Fitting an antibody to a tetratricopeptide repeat protein

This site on a bacterial tetratricopeptide repeat protein poses a problem of mixed chemistry. Its mostly helical surface sets tryptophans and aliphatic side chains among lysines and acids. An antibody must cover the greasy parts while compensating any polar groups it strips of water.

The target sequence: MNLETFKASIAADTPPAATSCALQALWYDAKGQWDKAHELAQQEPDPIGAWVHAYLHRVEGDENNAGYWYKRADKPHSKAELSAEWDEISSALLAGD

The starting antibody, heavy chain (HC) and light chain (LC) variable domains: VH: QVQLVQSGAEVKKPGSSVKVSCKASGGTNSHGGFSWVRQAPGQGLEWMGWINPMFGVANYAQKFQGRVIITADESSNTAYMELNSLKSEDTAVYYCAKASIIRNVNNPDGTSQEKMIWGQGTMVTVSS VL: DIVLTQTPLSLPVSLGDQASISCRSSQSFLHSDGYSDLHWYLQKPGQSPKLLIYKVSNRQSGVPDRFSGSGSGTDFTLKISRVEAEDLGVYFCSQGLGLDNETFGAGTKLELK

Backbone model:
């Protein structure tokens, strides 16, 4: 599945089949369901789970907590637009399929 | 807090179109989608559609498919709803809505609360 | 398509009464948090709807504890333990995946006898 297909899947009622908890977290985030996204990120093992978790704390505006999770993910604390980071993480996860 | 401010009331003739805007401002970062809901006088709430502004992916209620166009401008955090081929039964208040995430600073567990925020509504009157 | 049926459509009360409003879904949402996203709103005259209860039973911040939500499967209930004047208005249940594909009940008008 490529990034464009994953983005288009946001129109559906459920995330695409055979997607990881990390990809499903990003899917629910794009759907506007932050609590569900956060729940799924917690189920994904680090460092991937931590990276998505860090992004979700940027979404809610908790930059201190986001910084903690970026450190656990071994990723720089992103200052990109939220949609650009969503693209970055999703692309990385889809490439590792 | 996130606030939604909609464009002003409109009076339209049958067969014309209306385009209502909804600008989100303030509050914590919330980038969820926008929805549009209408309420005819004395009637209930009727969902029209939703858009994700990051990708421009939109869904529409079947009743409005082909007559409604929902768009968004991510850079201005503004959504638009255009309803075409207006009829008298389209007379209603049109609301936009958005999920907002509210950080609870008094909760040491760090869990945020979701809050559904509604715009003030835009009265659209369709009359001959 | 999901249909939410509210009963009653009108609920006359005296202040201090207990009130109970039912919302019945045409489909069960037993298996997903996204499909158990049944919410309750209050709309006062001339105002936008205001969220009271989210995800069946969770009170929104600032909502008095006299409001409670319960239910599962297809049957959901909003209760007000002691009705106050500020509680008068129209109550709606809703369901959707967040704000996408949302369905609303027809509403229940809580009004004085």
């Amino acid at each position: 599945m490529n990034l464009e297909t994953f983005k288009a899947s946001i129109a559906a009622d459920t995330p695409p089949a055979a997607t990881s908890c990390a990809l499903q977290a990003l899917w629910y985030d794009a759907k506007g369901q932050w609590d569900k996204a956060h729940e799924l990120a917690q189920q994904e093992p680090d460092p991937i789970g931590a990276w998505v978790h860090a992004y979700l704390h940027r979404v809610e505006g908790d930059e201190n907590n986001a910084g903690y999770w970026y450190k656990r993910a071994d990723k720089p604390h992103s200052k990109a637009e939220l949609s650009a980071e969503w693209d970055e993480i999703s692309s990385a996860l889809l490439a590792g399929d | 807090q996130v606030q939604l401010v909609q464009s002003g009331a409109e009076v339209k003739k049958p067969g014309s179109s209306v385009k209502v805007s909804c600008k989100a401002s303030g509050g914590t970062n919330s980038h969820g989608g926008f929805s549009w809901v209408r309420q005819a006088p004395g009637q209930g709430l009727e969902w029209m559609g939703w858009i994700n502004p990051m990708f421009g992916v939109a869904n529409y209620a079947q009743k409005f498919q082909g007559r409604v166009i929902i768009t968004a401008d991510e850079s201005s955090n503004t959504a638009y709803m255009e309803l075409n081929s207006l009829k008298s039964e389209d007379t209603a208040v049109y609301y936009c809505a958005k999920a907002s995430i509210i950080r609870n600073v008094n909760n040491p567990d760090g869990t945020s609360q979701e809050k559904m925020i509604w715009g003030q509504g835009t009265m659209v009157t369709v009359s001959s | 398509d999901i249909v939410l049926t509210q009963t009653p459509l009108s609920l006359p009360v005296s202040l201090g009464d207990q009130a109970s409003i039912s919302c019945r879904s045409s489909q069960s949402f037993l298996h997903s948090d996204g499909y158990s996203d049944l919410h309750w709103y209050l709309q006062k005259p001339g105002q936008s709807p205001k969220l009271l209860i989210y995800k069946v039973s969770n009170r929104q911040s600032g909502v008095p504890d006299r409001f409670s939500g319960s239910g599962s499967g297809t049957d959901f209930t909003l209760k007000i333990s002691r009705v106050e004047a500020e509680d008068l208005g129209v109550y709606f249940c809703s369901q959707g995946l967040g704000l996408d594909n949302e369905t609303f009940g027809a509403g229940t008008k809580l009004e004085l006898k």

Residues are numbered sequentially along each chain, and those without an HC or LC label belong to the target. All structures here are predictions, and the binding outcomes are computed from their interfaces rather than measured.

In the starting model, CDR-H2 covers I10, A30 and W86, while CDR-H1 reaches D29. CDR-H3 lies along W34, E60 and D62, and CDR-L3 meets K31. Each mutant is built on, and compared with, the best design so far, called the baseline.

1. HC F55->Y together with HC S112->G is strongly disfavored by the calculation. In the baseline, HC F55 in CDR-H2 rests against K7, I10, A30 and W86, while HC S112 in CDR-H3 touches W34 and hydrogen-bonds to E60. The mutant cannot be placed reliably on the target. One swap adds a hydroxyl at a greasy patch and the other removes a hydrogen-bonding one, so either could be responsible.

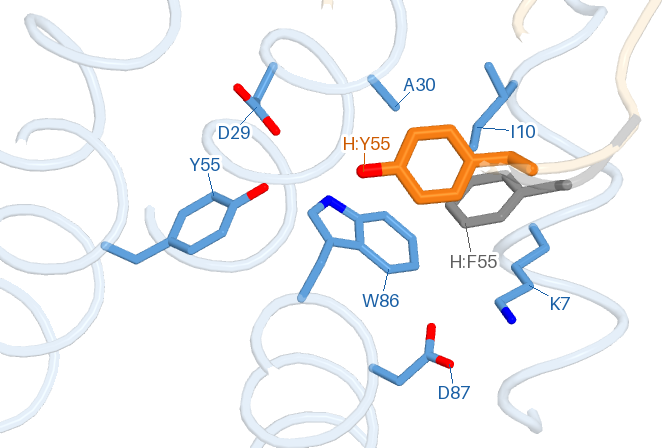
HC F55->Y near target K7, I10, A30 and W86, with the old side chain gray, the new one orange and target residues blue. In every panel, a dashed line is a polar contact in that particular model; the description keeps to bonds found in a majority of the models.

2. With HC F55->L, predicted binding is about the same. Leucine keeps the contacts with K7, I10 and W86 but gives up A30. An aromatic ring seems unnecessary here, provided the replacement is hydrophobic. The baseline keeps phenylalanine.

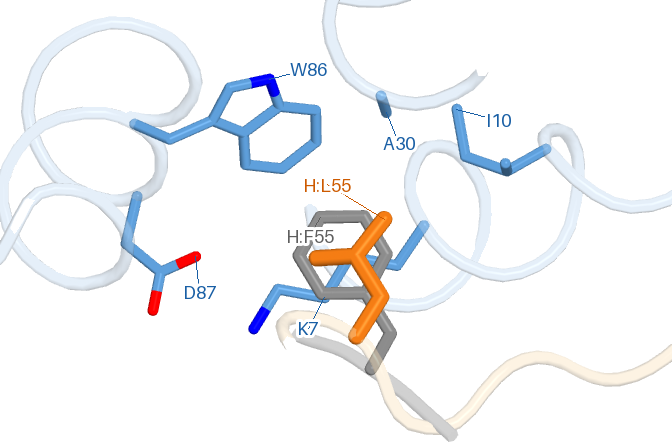
HC F55->L with target K7, I10, A30 and W86.

3. The HC F55->E mutant is predicted to bind far more weakly, and it yields no trustworthy placement. Nearby K7 might seem a partner for glutamate, but the phenylalanine also covers I10, A30 and W86. Shedding water from a carboxylate in that company probably costs too much.

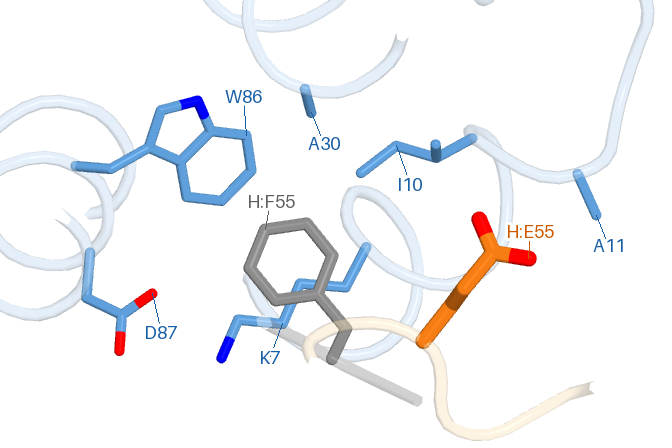
HC F55->E with target K7, I10, A30 and W86.

4. For HC N52->D, predicted binding is much weaker. This CDR-H2 asparagine hydrogen-bonds to the backbone of A30, and with aspartate the model finds no dependable complex. The shapes are nearly identical, but an amide can donate a hydrogen bond and a carboxylate cannot. If the partner is the A30 carbonyl, the swap leaves two acceptors facing each other.

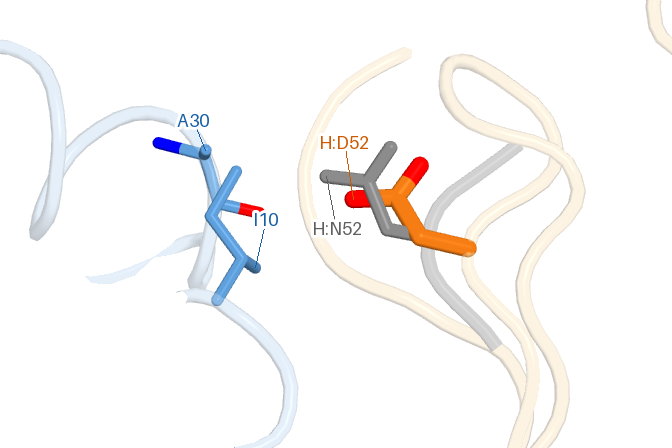
HC N52->D beside target I10 and A30.

5. Pairing HC F55->Q with HC V57->Q gives a mutant that the calculation heavily disfavors. HC V57 normally lies against I10 and A11, extending the nonpolar surface of HC F55. The mutant's position on the target is uncertain. Two polar amides likely suit this patch poorly, though their effects cannot be separated.

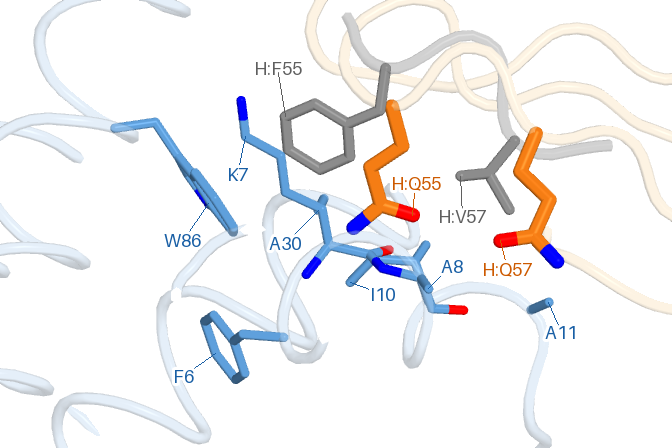
HC F55->Q and HC V57->Q, laid onto the earlier design's pose, near target K7, I10, A11 and W86.

6. LC G34->K is predicted to bind more tightly and becomes the baseline. Neither residue at this CDR-L1 position contacts the target consistently. Elsewhere, HC R103 gains a backbone-to-backbone hydrogen bond with E60, and HC N29 loses touch with L82. Added positive charge might suit the acidic site, or replacing glycine might steady the loop, but no direct contact explains the gain.

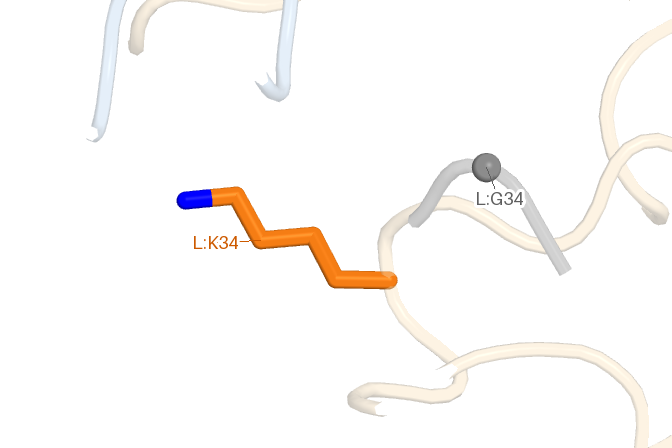
LC G34->K, with the old binder laid onto the new pose and no target residue close enough to draw.

7. LC D100->N makes predicted binding far weaker. The CDR-L3 aspartate sits against K31 and forms a salt bridge with it, whereas asparagine only grazes the lysine. HC M54 trades A30 for W86, and the hydrogen bonds from HC R103 to E60 and LC D37 to Q33 disappear. Since the side chain hardly changes size, the missing charge is the likely cause.

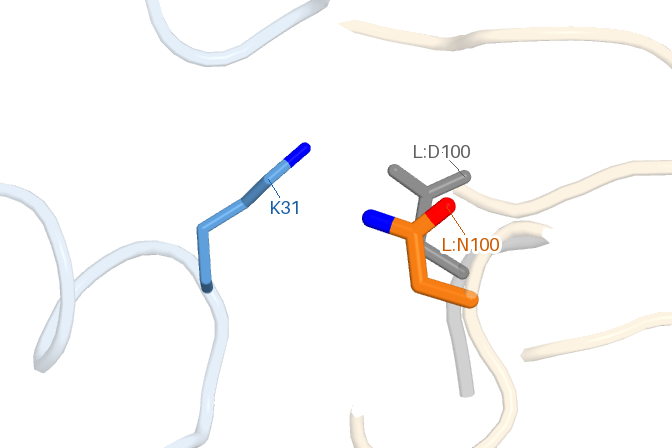
LC D100->N beside target K31.

8. The calculation strongly disfavors HC N104->D. This CDR-H3 position has no persistent target contact before or after, yet CDR-H2 shifts. HC W50 loses K31, HC F55 loses K7, and HC M54 exchanges A30 for L82. Repulsion from the acidic stretch around E60 and D62 is possible, but the contacts leave the cause open.

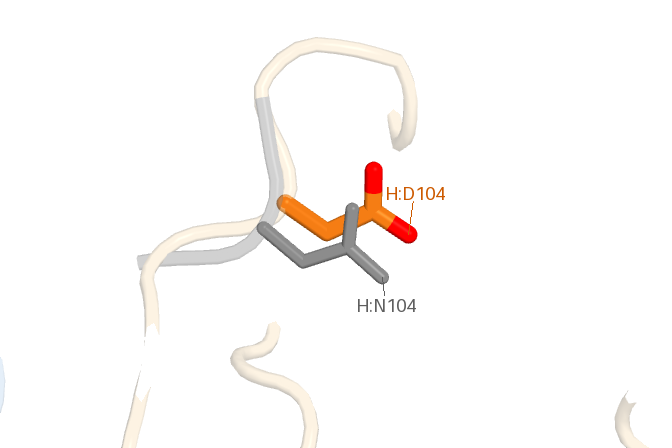
HC N104->D, with no target residue close enough to draw.

9. Combining HC V57->L and HC I101->L leaves predicted binding much weaker. HC V57 meets I10 and A11, and HC I101 in CDR-H3 meets W34 and E60, but no reliable arrangement emerges for the mutant. Both swaps preserve hydrophobicity while removing a branch at the beta carbon. Shape may therefore matter at one position or both.

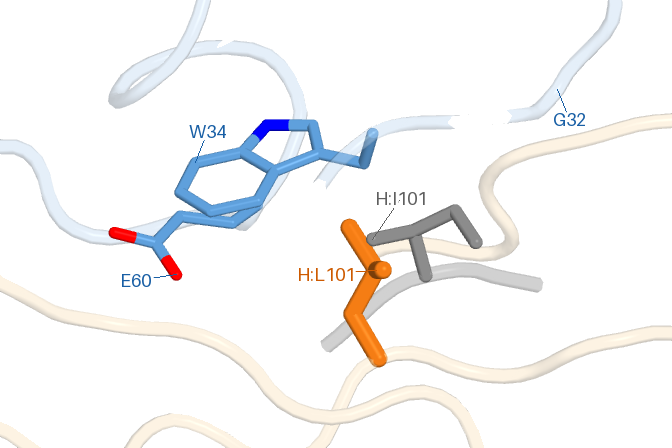
HC I101->L with target G32, W34 and E60.

10. HC F55->V is favored by the calculation and joins LC K34 in the baseline. Valine retains K7, I10 and W86 while letting go of A30. Next door, HC M54 gains W86, and HC N29 returns to L82. A compact hydrophobe may let the surrounding residues settle closer. Leucine reaches the same target residues without a predicted gain, so the finer fit seems to count.

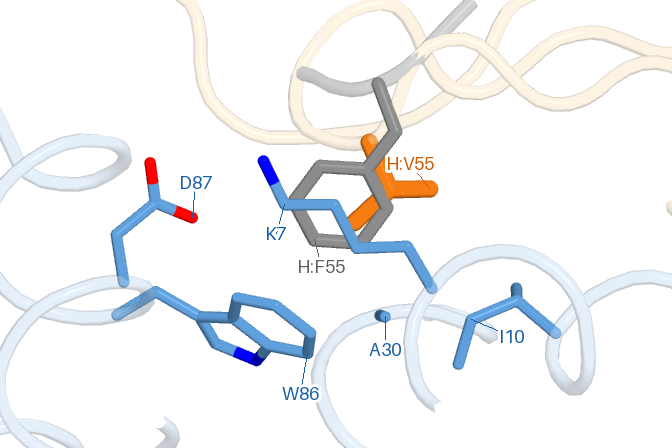
HC F55->V with target K7, I10, A30 and W86.

11. With HC V55->Y, the antibody is predicted to bind far more weakly. Tyrosine touches K7, I10 and W86 and adds A30, but HC M54 loses its own A30 contact. The larger side chain may crowd its neighbor while bringing a hydroxyl into nonpolar surroundings. This suggests that tyrosine contributes to the first mutant's result, though it does not clear HC S112->G.

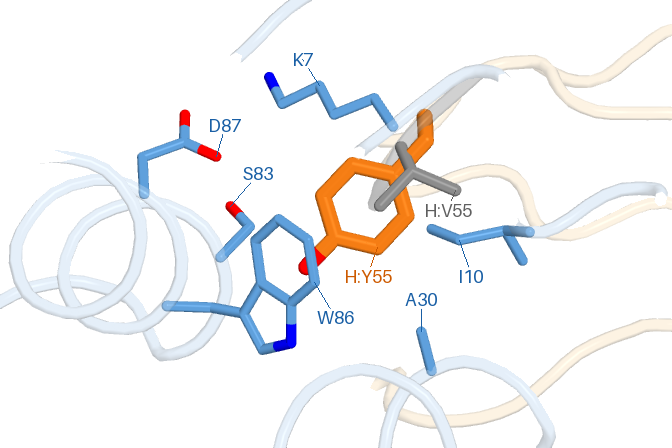
HC V55->Y with target K7, I10, A30 and W86.

12. HC I101->V leaves predicted binding essentially unchanged. Isoleucine contacts W34 in this baseline, and valine reaches both W34 and E60. Valine keeps the beta branch, and the missing carbon appears dispensable. The swap is not carried forward.

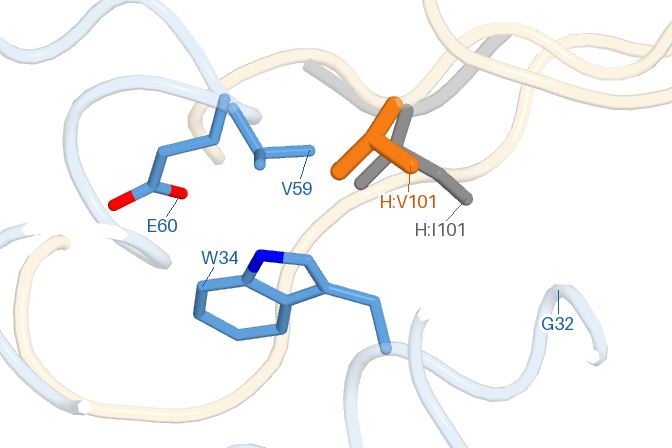
HC I101->V with target W34, V59 and E60.

13. When HC N52->Q and HC R103->K come together, predicted binding is stronger, and both enter the baseline. Glutamine preserves the hydrogen bond to the A30 backbone, consistent with a need for a donor there. In CDR-H3, lysine keeps the salt bridge with D62 and the backbone hydrogen bond with E60, though it no longer nestles against E60. No new contact accounts for the improvement, and neither swap can take the credit alone.

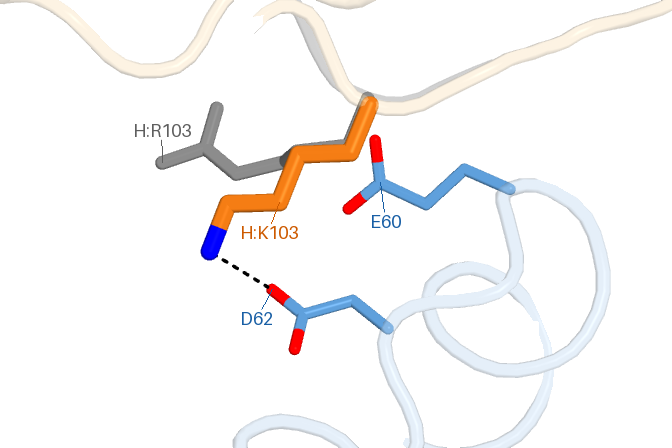
HC R103->K beside target E60 and D62.

14. The double mutant LC Y35->D and LC G98->T is predicted to bind more weakly. LC position 35 makes no lasting contact with either side chain. In CDR-L3, glycine only brushes K31, G32 and Q33, while threonine presses against K31 and G32 and hydrogen-bonds to the K31 backbone. However, HC W50 loses K31, LC L97 loses D13, and LC D37 loses its hydrogen bond to Q33. Threonine may displace these residues, or the added acid may be unwelcome.

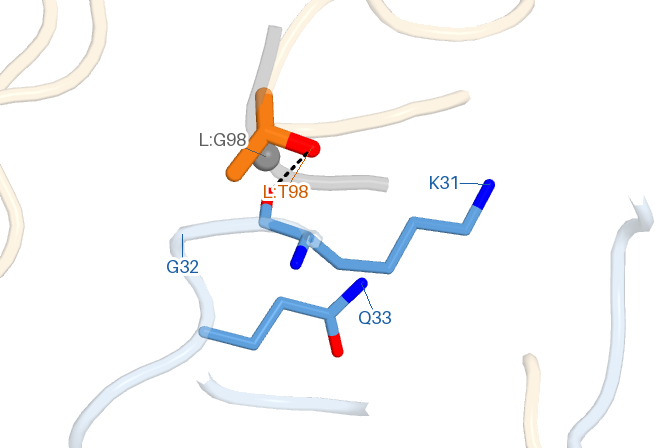
LC G98->T with target K31, G32 and Q33.

15. For LC L97->M, the calculation shows no clear preference. Leucine in CDR-L3 touches D13, K31 and Q33. Methionine leaves D13, keeps the other two and reaches W27 and Y28. The flexible side chain seems to exchange one set of contacts for a comparable one, and leucine stays.

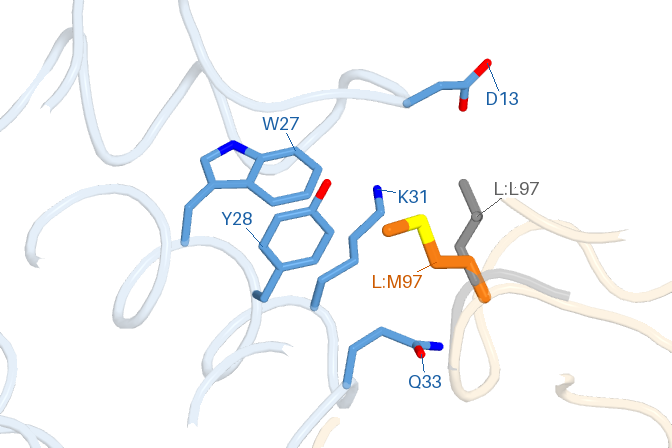
LC L97->M with target D13, W27, Y28, K31 and Q33.

16. HC I101->V, now on the baseline with HC Q52 and HC K103, is predicted to bind about equally well. Valine holds W34 and E60 and adds V59, while HC V57 slips away from I10. These changes may offset each other, and the baseline retains isoleucine.

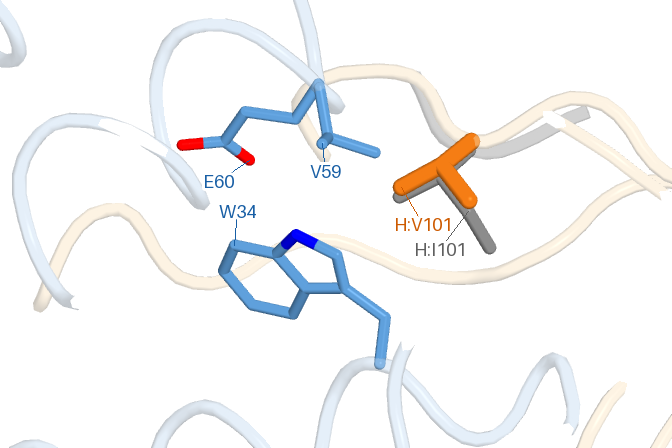
HC I101->V with target W34, V59 and E60.

17. LC L97->I makes little difference to predicted binding. Isoleucine keeps D13 and K31 but loses Q33. LC Y35 gains contacts with K36 and E39, including a hydrogen bond to E39, while HC W50 loses K31 and HC V57 loses I10. The interface appears to rearrange with no net benefit, so leucine remains.

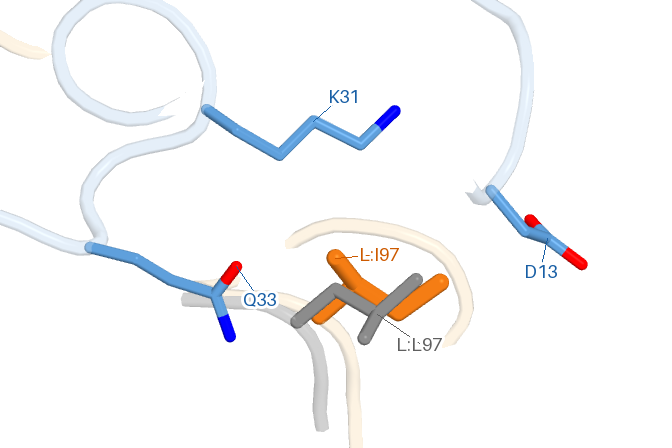
LC L97->I with target D13, K31 and Q33.

The best design overall is mutant 13, carrying HC N52->Q, HC F55->V, HC R103->K and LC G34->K. Its interface is modelled with confidence, and its predicted binding is far stronger than the starting antibody's.

The final sequence: VH: QVQLVQSGAEVKKPGSSVKVSCKASGGTNSHGGFSWVRQAPGQGLEWMGWIQPMVGVANYAQKFQGRVIITADESSNTAYMELNSLKSEDTAVYYCAKASIIKNVNNPDGTSQEKMIWGQGTMVTVSS VL: DIVLTQTPLSLPVSLGDQASISCRSSQSFLHSDKYSDLHWYLQKPGQSPKLLIYKVSNRQSGVPDRFSGSGSGTDFTLKISRVEAEDLGVYFCSQGLGLDNETFGAGTKLELK

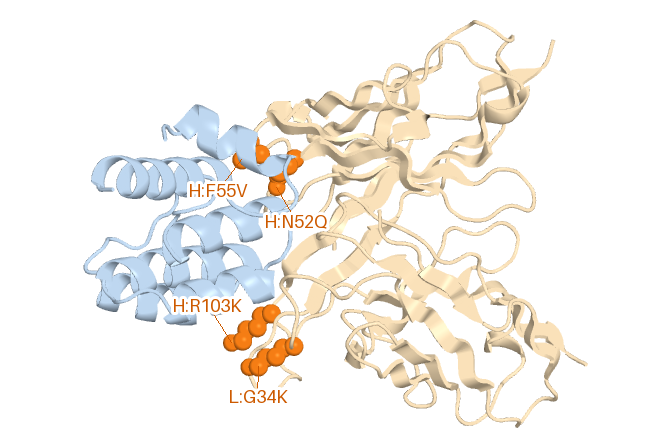
The whole final complex, with the target pale blue, the antibody pale orange and side chains that differ from the start as orange spheres.

So what does this target want? Against K7, I10 and W86, the predictions favor a compact hydrophobe at HC 55, with valine the best tried, flanked by HC M54 and HC V57. They favor an amide at HC 52 for the A30 backbone, an acid at LC 100 for K31, and a base at HC 103 for D62. Isoleucine or valine serves at HC 101 against W34, and LC 97 accepts leucine, methionine or isoleucine. Lysine is preferred to glycine at LC 34, despite making no steady contact. The final model also uses hydrogen bonds from HC H31 to D29 and Y55 and from HC S112 to E60, though neither position is tested alone.

The predictions argue against tyrosine or glutamate at HC 55, aspartate at HC 52 or HC 104, and neutralizing LC D100. They also disfavor paired glutamines at HC 55 and 57, paired leucines at HC 57 and 101, and LC D35 combined with LC T98. Across the site, they favor keeping existing polar partnerships and refining the hydrophobic fit over simply adding contacts.